# Teaching a Nanobody to Fit a PTS EIIB Domain

The target is PTS EIIB type-2 domain-containing protein.

Target sequence: MAQILLGTVTLRIGLWRRCGTSIRKTDRRSDMTERVTKTASDVKLIVFACEAGMGSSLMGANQLKKMVKKAKLGIAVVHRPVGQLADDADVIVVHQGLAKQAREKVPTAAIVPFVLFMNDPSVKQLVATLKAGEPVVSKI

Starting nanobody, the first parent, numbered sequentially along the chain shown: DVQLQASGGGSVQAGGSLRLSCVASQNVLRFWTVGWYRQVPGSQRERVALIVEDQALYAGSVEGRFTISRDNAKNSIYLQMNNLKPEDSAVYYCRAVSLGSYWGQGTQVTVSS

This is the structural model for those sequences.
Amino acid sequence: MAQILLGTVTLRIGLWRRCGTSIRKTDRRSDMTERVTKTASDVKLIVFACEAGMGSSLMGANQLKKMVKKAKLGIAVVHRPVGQLADDADVIVVHQGLAKQAREKVPTAAIVPFVLFMNDPSVKQLVATLKAGEPVVSKI
Amino acid sequence: DVQLQASGGGSVQAGGSLRLSCVASQNVLRFWTVGWYRQVPGSQRERVALIVEDQALYAGSVEGRFTISRDNAKNSIYLQMNNLKPEDSAVYYCRAVSLGSYWGQGTQVTVSS
Repeated sequence: MAQILLGTVTLRIGLWRRCGTSIRKTDRRSDMTERVTKTASDVKLIVFACEAGMGSSLMGANQLKKMVKKAKLGIAVVHRPVGQLADDADVIVVHQGLAKQAREKVPTAAIVPFVLFMNDPSVKQLVATLKAGEPVVSKI
Repeated sequence: DVQLQASGGGSVQAGGSLRLSCVASQNVLRFWTVGWYRQVPGSQRERVALIVEDQALYAGSVEGRFTISRDNAKNSIYLQMNNLKPEDSAVYYCRAVSLGSYWGQGTQVTVSS
């Protein structure tokens, strides 16, 4: 059973970076599909995702890593470009403008969009949810 | 092109131990994550262990019994499995993730009571 690689590298990526760009929220009840939900104890890898080479995204990822370590959650936090996401991620923390791409690329992960690279309320809420032992529900 | 070759499976009695090995065709330090997964027929493949930035993480069902490690000089990833139980019987696959996602071909572990 080795058909986990898609085998195709035909990747269409936008020519311009969108990290830090203001994007519309999709927090609506009209989305009737069930959201991915991760039991808190099953969350081992959180991937902080943005465009490649963004210094502010690395700082955001490091802040999240520090928050997770301070909460003693036993969860790894890493940074990756959105184009390099894979299904090893349990939760993907991603700039709101890239959240749809992340959901489509890794439909098994819980997606947590952010708008601020530092001190984002949704990121703080994610850590609080995990600290409480509550399920992480994908925001899209 | 990255190739992973898993080995070390076999049959043991409950309470026994096995050590799985996975040899990569390139330097394992270049991978972002390495891990071991297992699959029982009719079920989805599940992750049992992961290394991320030298941090080892485990599924609750194997924590305290299994240990993942890597030996960068030998381009190898290991899974030491102790106190094996019949429910640990599965095909075990090593996995590495970087620019691509790569899987070994699997090695059968069978634990009898």

Structures and outcomes here are all computed: models predict the complexes, and each effect is scored at the predicted interface, not measured.

## The three loops together

Round one combines p.Trp32Asp in CDR1, p.Leu57Trp in CDR2, and p.Arg95Lys and p.Leu99Asp in CDR3. The variant scores far below the parent, which stays in place. In the parent, binder Trp32 packs on target Arg80 and Gln84, Leu57 on Lys44, and Leu99 on Gln84, while Arg95 forms a salt bridge with Asp87. The variant has no reliable predicted placement, so its new contacts cannot be read. Replacing two nonpolar side chains with charged ones may contribute, but the four effects cannot be separated.

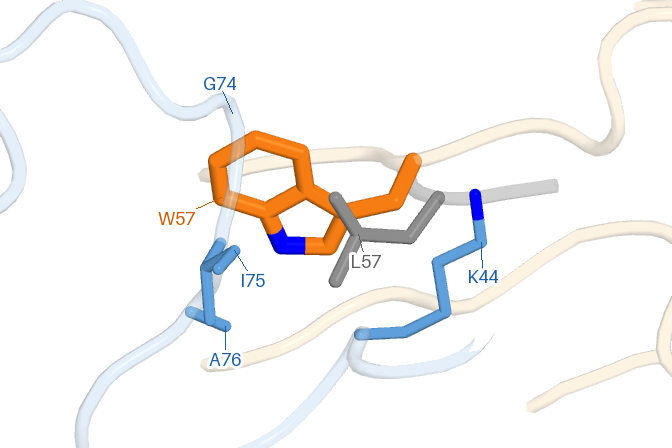
Close-up of p.Leu57Trp near target Lys44, Gly74, Ile75 and Ala76, with the old side chain gray, the new one orange and the target's residues blue. Here and below, any dashes link polar atoms that lie close in one sampled model; a bond that most other predictions lack is treated as absent in the text.

Round two tries p.Thr33Tyr in CDR1, p.Tyr58Gln in CDR2, and p.Arg95His and p.Val97Leu in CDR3. Predicted affinity decreases sharply, and the parent is kept. Before the swaps, Thr33 hydrogen-bonds to target Asp88, Val97 packs on that same residue, Arg95 pairs with Asp87, and Tyr58 only grazes Lys44. Again the model gives no dependable pose. Histidine is a less dependable positive charge than arginine, which may weaken the pairing with Asp87, though the larger Tyr33 could matter as well.

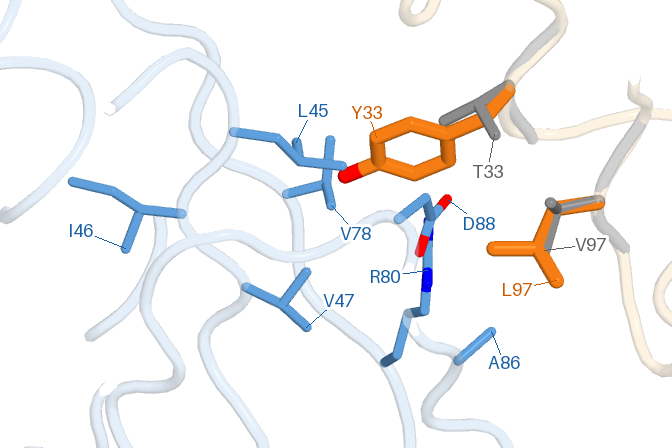
Close-up of p.Thr33Tyr and p.Val97Leu, the variant laid onto the earlier design's pose, with target Arg80, Ala86 and Asp88 among the residues drawn.

Round three makes one swap, p.Tyr102Gly, in CDR3. It scores below the parent, so Tyr102 stays. Neither residue has a steady target contact, yet the predicted pose shifts. Trp32 loses its packing on Arg80 and Gln84, while Thr33 gains a hydrogen bond to Arg80 and Leu57 gains packing on Ala76. Glycine's flexibility may disturb the loop indirectly, so a residue can matter without touching the target.

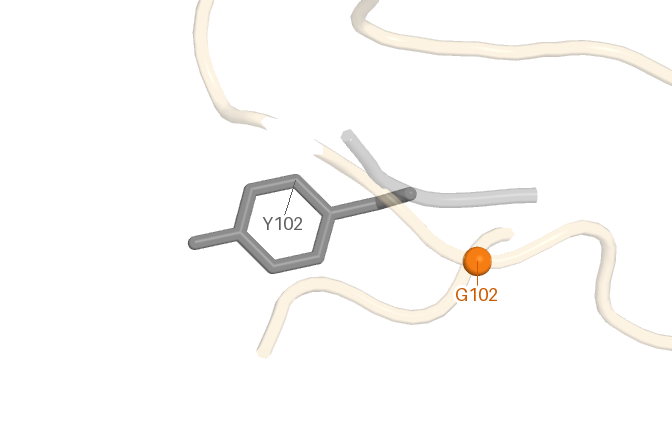
Close-up of p.Tyr102Gly, the old binder laid onto the new pose, with no target residue close enough to be drawn.

## CDR2 beside Lys44 and Leu45

Round four pairs two CDR2 swaps, p.Leu50Ile and p.Leu57Ser, with two in CDR3, p.Val97Thr and p.Leu99Phe. The combination scores far below the parent and is dropped. Leu50 packs on target Leu45, but Ile50 barely reaches it. The other three new side chains keep their neighbors: Ser57 stays on Lys44, Thr97 on Asp88 and Phe99 on Gln84. Arg95 also gains packing on Asp88. Elsewhere, Trp32 loses Arg80 and Gln84, and Thr33 loses its hydrogen bond to Asp88. These CDR1 losses may account for much of the drop, but which swap causes them is unclear.

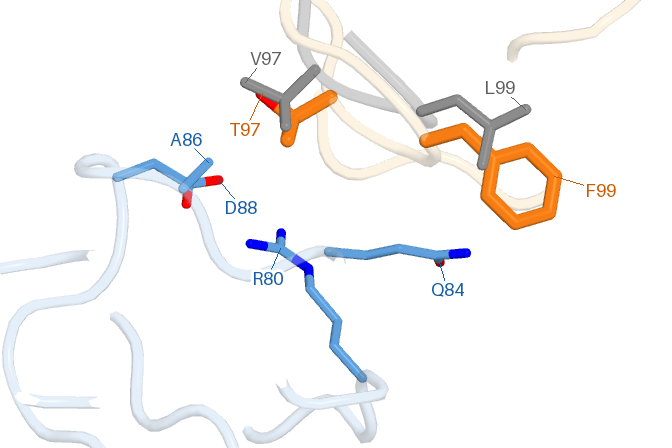
Close-up of p.Val97Thr and p.Leu99Phe near target Arg80, Gln84, Ala86 and Asp88.

Round five brings together p.Thr33Lys in CDR1, p.Leu57Gly and p.Tyr58Gln in CDR2, and p.Tyr102Trp in CDR3. Its predicted affinity falls far below the parent's, and the parent remains. The swaps replace Thr33, which bonds to Asp88, Leu57, which packs on Lys44, Tyr58, which lightly touches Lys44, and Tyr102, which has no steady contact. No trustworthy pose emerges. Gly57 has no side chain with which to replace leucine's packing, a likely but unisolated cost.

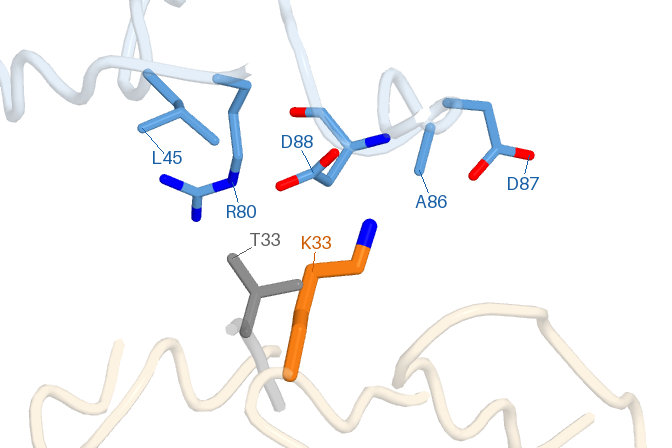
Close-up of p.Thr33Lys near target Leu45, Arg80, Ala86, Asp87 and Asp88.

Round six tests p.Leu50Lys alone in CDR2. The score drops far below the parent, which is retained. Leu50 packs on target Leu45, a nonpolar pairing, whereas the model cannot place the lysine variant with confidence. A positive charge probably suits this greasy neighbor poorly, and here no other swap shares the blame.

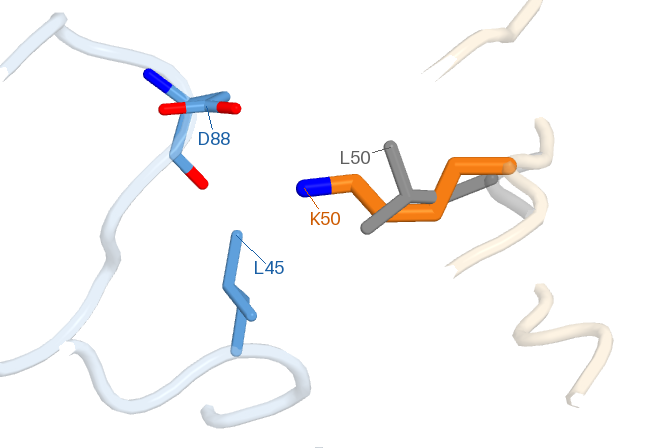
Close-up of p.Leu50Lys, the variant laid onto the earlier design's pose, with target Leu45 and Asp88.

## CDR1 beside Arg80, Gln84 and Asp88

Round seven changes neighboring CDR1 residues, p.Trp32Leu and p.Thr33Ser. The pair scores above the parent and becomes the new parent. Leu32 still packs on target Arg80 and Gln84, and Ser33 still hydrogen-bonds to Asp88. In CDR2, Val52 gains packing on Val78 and Leu57 on Ala76. The smaller side chains may let the binder settle more closely, though the round does not show which one helps.

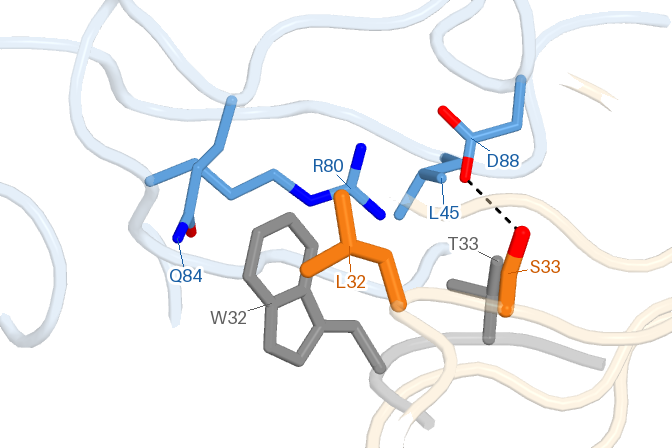
Close-up of p.Trp32Leu and p.Thr33Ser near target Leu45, Arg80, Gln84 and Asp88.

Round eight revisits that position with p.Leu32Phe. It scores far below the parent, so Leu32 stays. Phe32 has no steady target contact, losing both Arg80 and Gln84, and new packing by Leu99 on Gln84 does not make up for it. Aromaticity alone cannot be the fault, since Trp32 held the same two residues in the starting design.

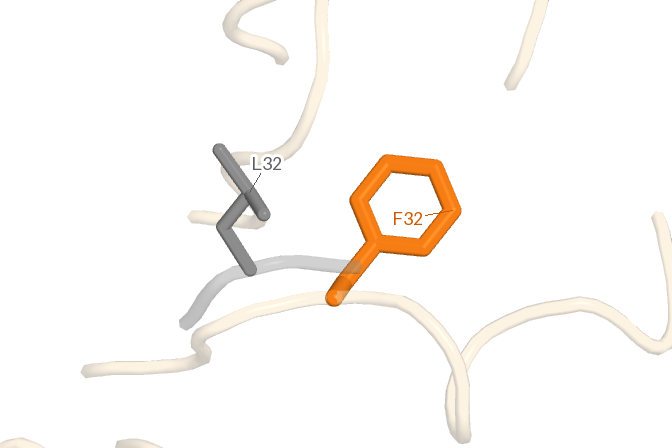
Close-up of p.Leu32Phe, the old binder laid onto the new pose, with no target residue close enough to be drawn.

Round nine applies p.Leu32Lys in CDR1, p.Gln55Tyr and p.Leu57Tyr in CDR2, and p.Val97Thr in CDR3. Predicted affinity decreases greatly, leaving the parent unchanged. The parent has Leu32 on Arg80 and Gln84, Gln55 on Ala76, Leu57 on Lys44 and Ala76, and Val97 on Asp88. The variant's pose is too uncertain to show what replaces them. Lys32 would bring a positive charge toward Arg80, a plausible source of repulsion, but the swaps cannot be judged individually.

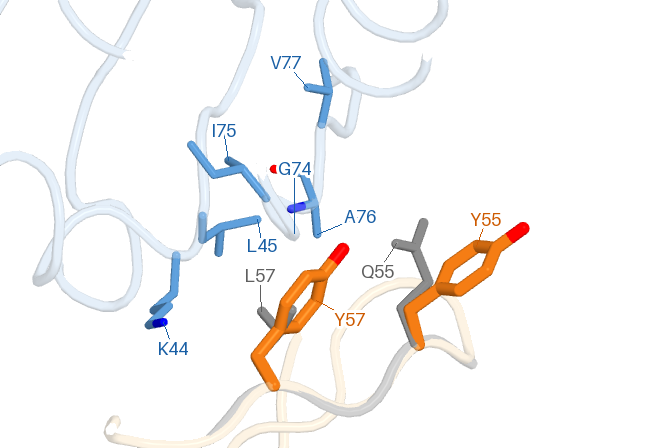
Close-up of p.Leu57Tyr and p.Gln55Tyr, the variant laid onto the earlier design's pose, with target Lys44, Ile75, Ala76 and Val77 among the residues drawn.

## From the CDR2 edge to CDR3

Round ten makes the single CDR2 swap p.Leu57Val. It scores above the parent and is carried forward. Val57 keeps its packing on target Lys44 but gives up Ala76, while Leu50 gains packing on Leu45. One contact is exchanged for another, so the contacts only partly explain the gain; a shorter nonpolar side chain may simply fit better here.

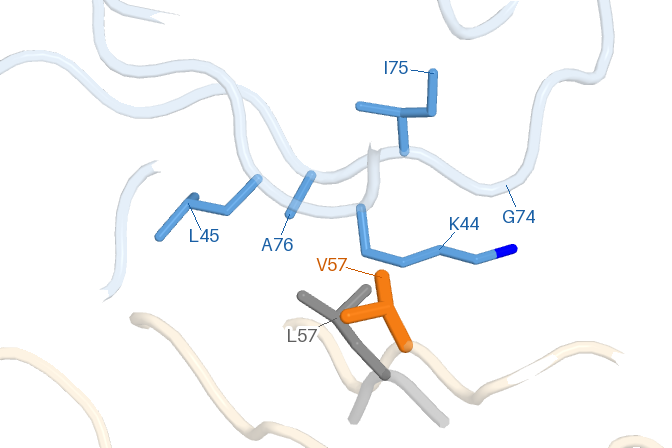
Close-up of p.Leu57Val near target Lys44, Leu45, Gly74, Ile75 and Ala76.

Round eleven joins p.Leu32Ala in CDR1 to p.Ser98Asp in CDR3. The pair scores below the parent and goes no further. Leu32 packs on Arg80 and Gln84, but Ala32 only brushes Arg80. Ser98 lightly touches Ala86, and Asp98 touches both Gln84 and Ala86 just as lightly. Alanine is probably too short to replace leucine's packing, although Asp98 may also contribute.

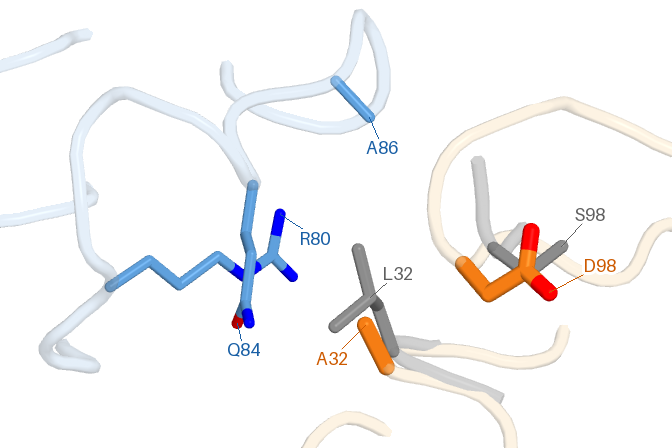
Close-up of p.Leu32Ala and p.Ser98Asp near target Arg80, Gln84 and Ala86.

Round twelve reverses one earlier change with p.Ser33Thr in CDR1. It scores far below the parent, and Ser33 is kept. Thr33 retains the hydrogen bond to target Asp88 and even adds one to Arg80, so the contacts do not explain the loss. The result does show that serine is favored over threonine in this parent, where Leu32 is its neighbor.

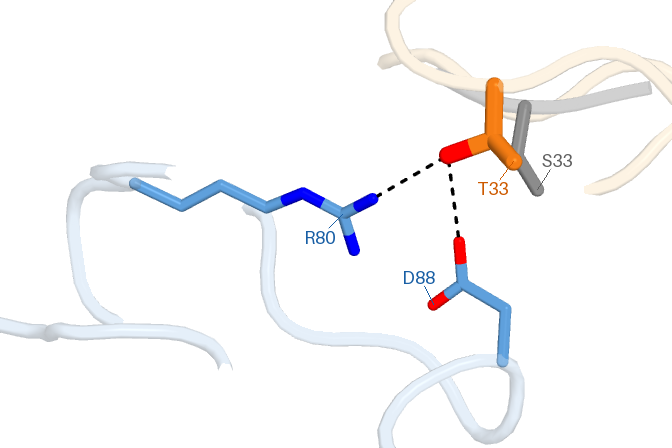
Close-up of p.Ser33Thr near target Arg80 and Asp88.

Round thirteen combines p.Leu50Asn in CDR2 with p.Arg95Gln in CDR3. The score is level with the parent's, so the parent stays. Asn50 gives up Leu45 for a faint touch on Asp88, and Gln95 exchanges the salt bridge with Asp87 for a hydrogen bond. Meanwhile, Glu53 gains a salt bridge with Lys65, Val97 packs on Ala86, and Ser101 hydrogen-bonds to Asp87. These gains may offset the losses.

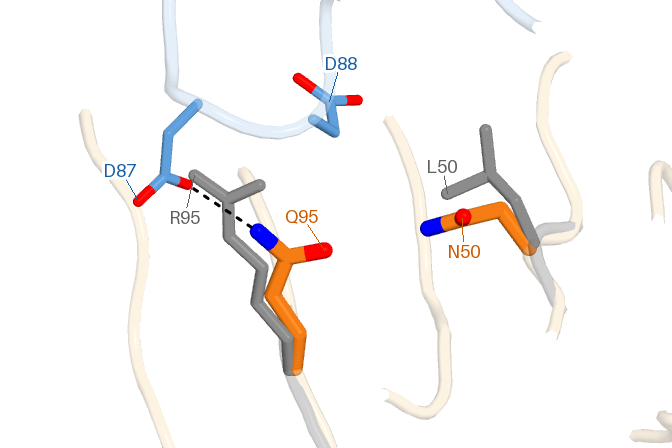
Close-up of p.Arg95Gln and p.Leu50Asn, the old binder laid onto the new pose, with target Asp87 and Asp88.

## The surrounding positions

Round fourteen swaps a CDR1 residue, p.Arg30Asp. Predicted affinity is essentially unchanged, and the parent is retained. Neither Arg30 nor Asp30 has a steady target contact. Gln55 does gain a hydrogen bond to the backbone of target Val77, but this brings no clear benefit to the score.

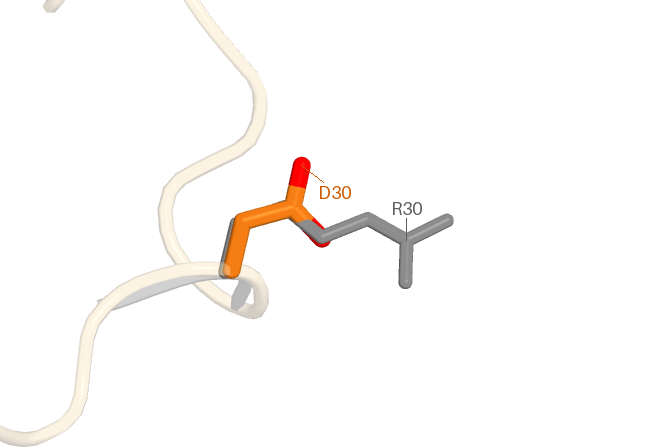
Close-up of p.Arg30Asp, with no target residue close enough to be drawn.

Round fifteen returns to p.Arg30Asp and adds p.Val34Met in CDR1, p.Tyr58Ser in CDR2 and p.Ser98Thr in CDR3. Together they score above the parent and replace it. Residues 30 and 34 have no steady target contact before or after. Ser58 keeps the backbone hydrogen bond to Lys44 made by Tyr58, and Thr98, like Ser98, only skims Ala86. Gln55 again bonds to the backbone of Val77, while Val52 loses Leu45. Since p.Arg30Asp alone leaves the score level, the gain probably depends on the added swaps, singly or together; the contacts do not show how.

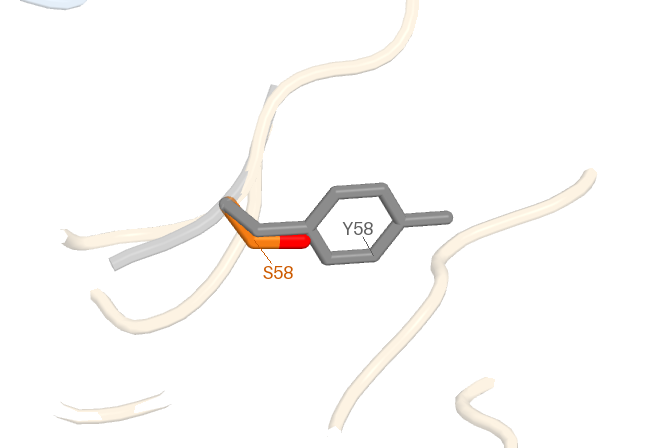
Close-up of p.Tyr58Ser, with no target residue close enough to be drawn.

## The finished interface

This last variant is the best design overall, scoring far above the starting nanobody.

Final sequence: DVQLQASGGGSVQAGGSLRLSCVASQNVLDFLSMGWYRQVPGSQRERVALIVEDQAVSAGSVEGRFTISRDNAKNSIYLQMNNLKPEDSAVYYCRAVTLGSYWGQGTQVTVSS

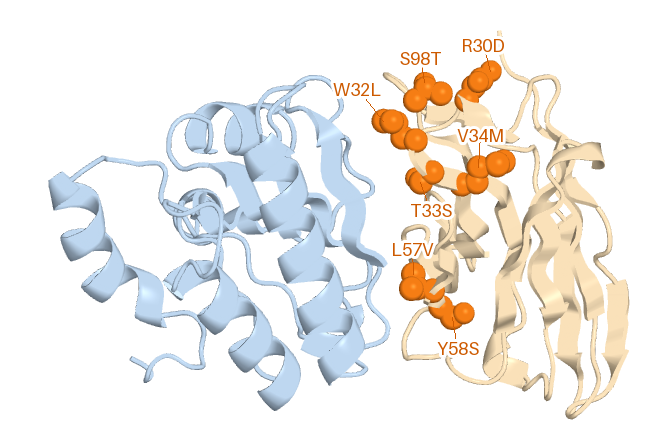
The whole final complex, with the target pale blue, the binder pale orange and the side chains that differ from the start shown as orange spheres.

## What this target wants from a binder

The predictions favor a mostly nonpolar CDR2 flanked by polar and charged contacts. At position 57, a compact nonpolar side chain is preferred: valine beats leucine beside Lys44, while the tryptophan, tyrosine, serine and glycine variants fail only in mixed sets. At position 50, leucine suits Leu45 and lysine is best avoided; asparagine is tolerated alongside Gln95.

In CDR1, leucine at position 32 best serves Arg80 and Gln84. Phenylalanine does badly there, and alanine looks too small, though it was tested with another swap. Serine at position 33 is preferred beside Asp88.

The target's acidic stretch favors complementary partners. Arg95 pairs with Asp87, although glutamine can be accommodated, and framework Arg47 pairs with Asp90 and bonds to the backbone of Asp88. Arg47 is never varied, so keeping it is a cautious choice, not a tested one. The same holds for Val52 and Glu53, which pack on Val78. Val97 packs on Asp88, but its replacements appear only in losing mixtures.

Finally, Tyr102 deserves protection despite lacking a steady target contact, and matching hydrogen bonds alone do not guarantee a better predicted score, as threonine at position 33 shows.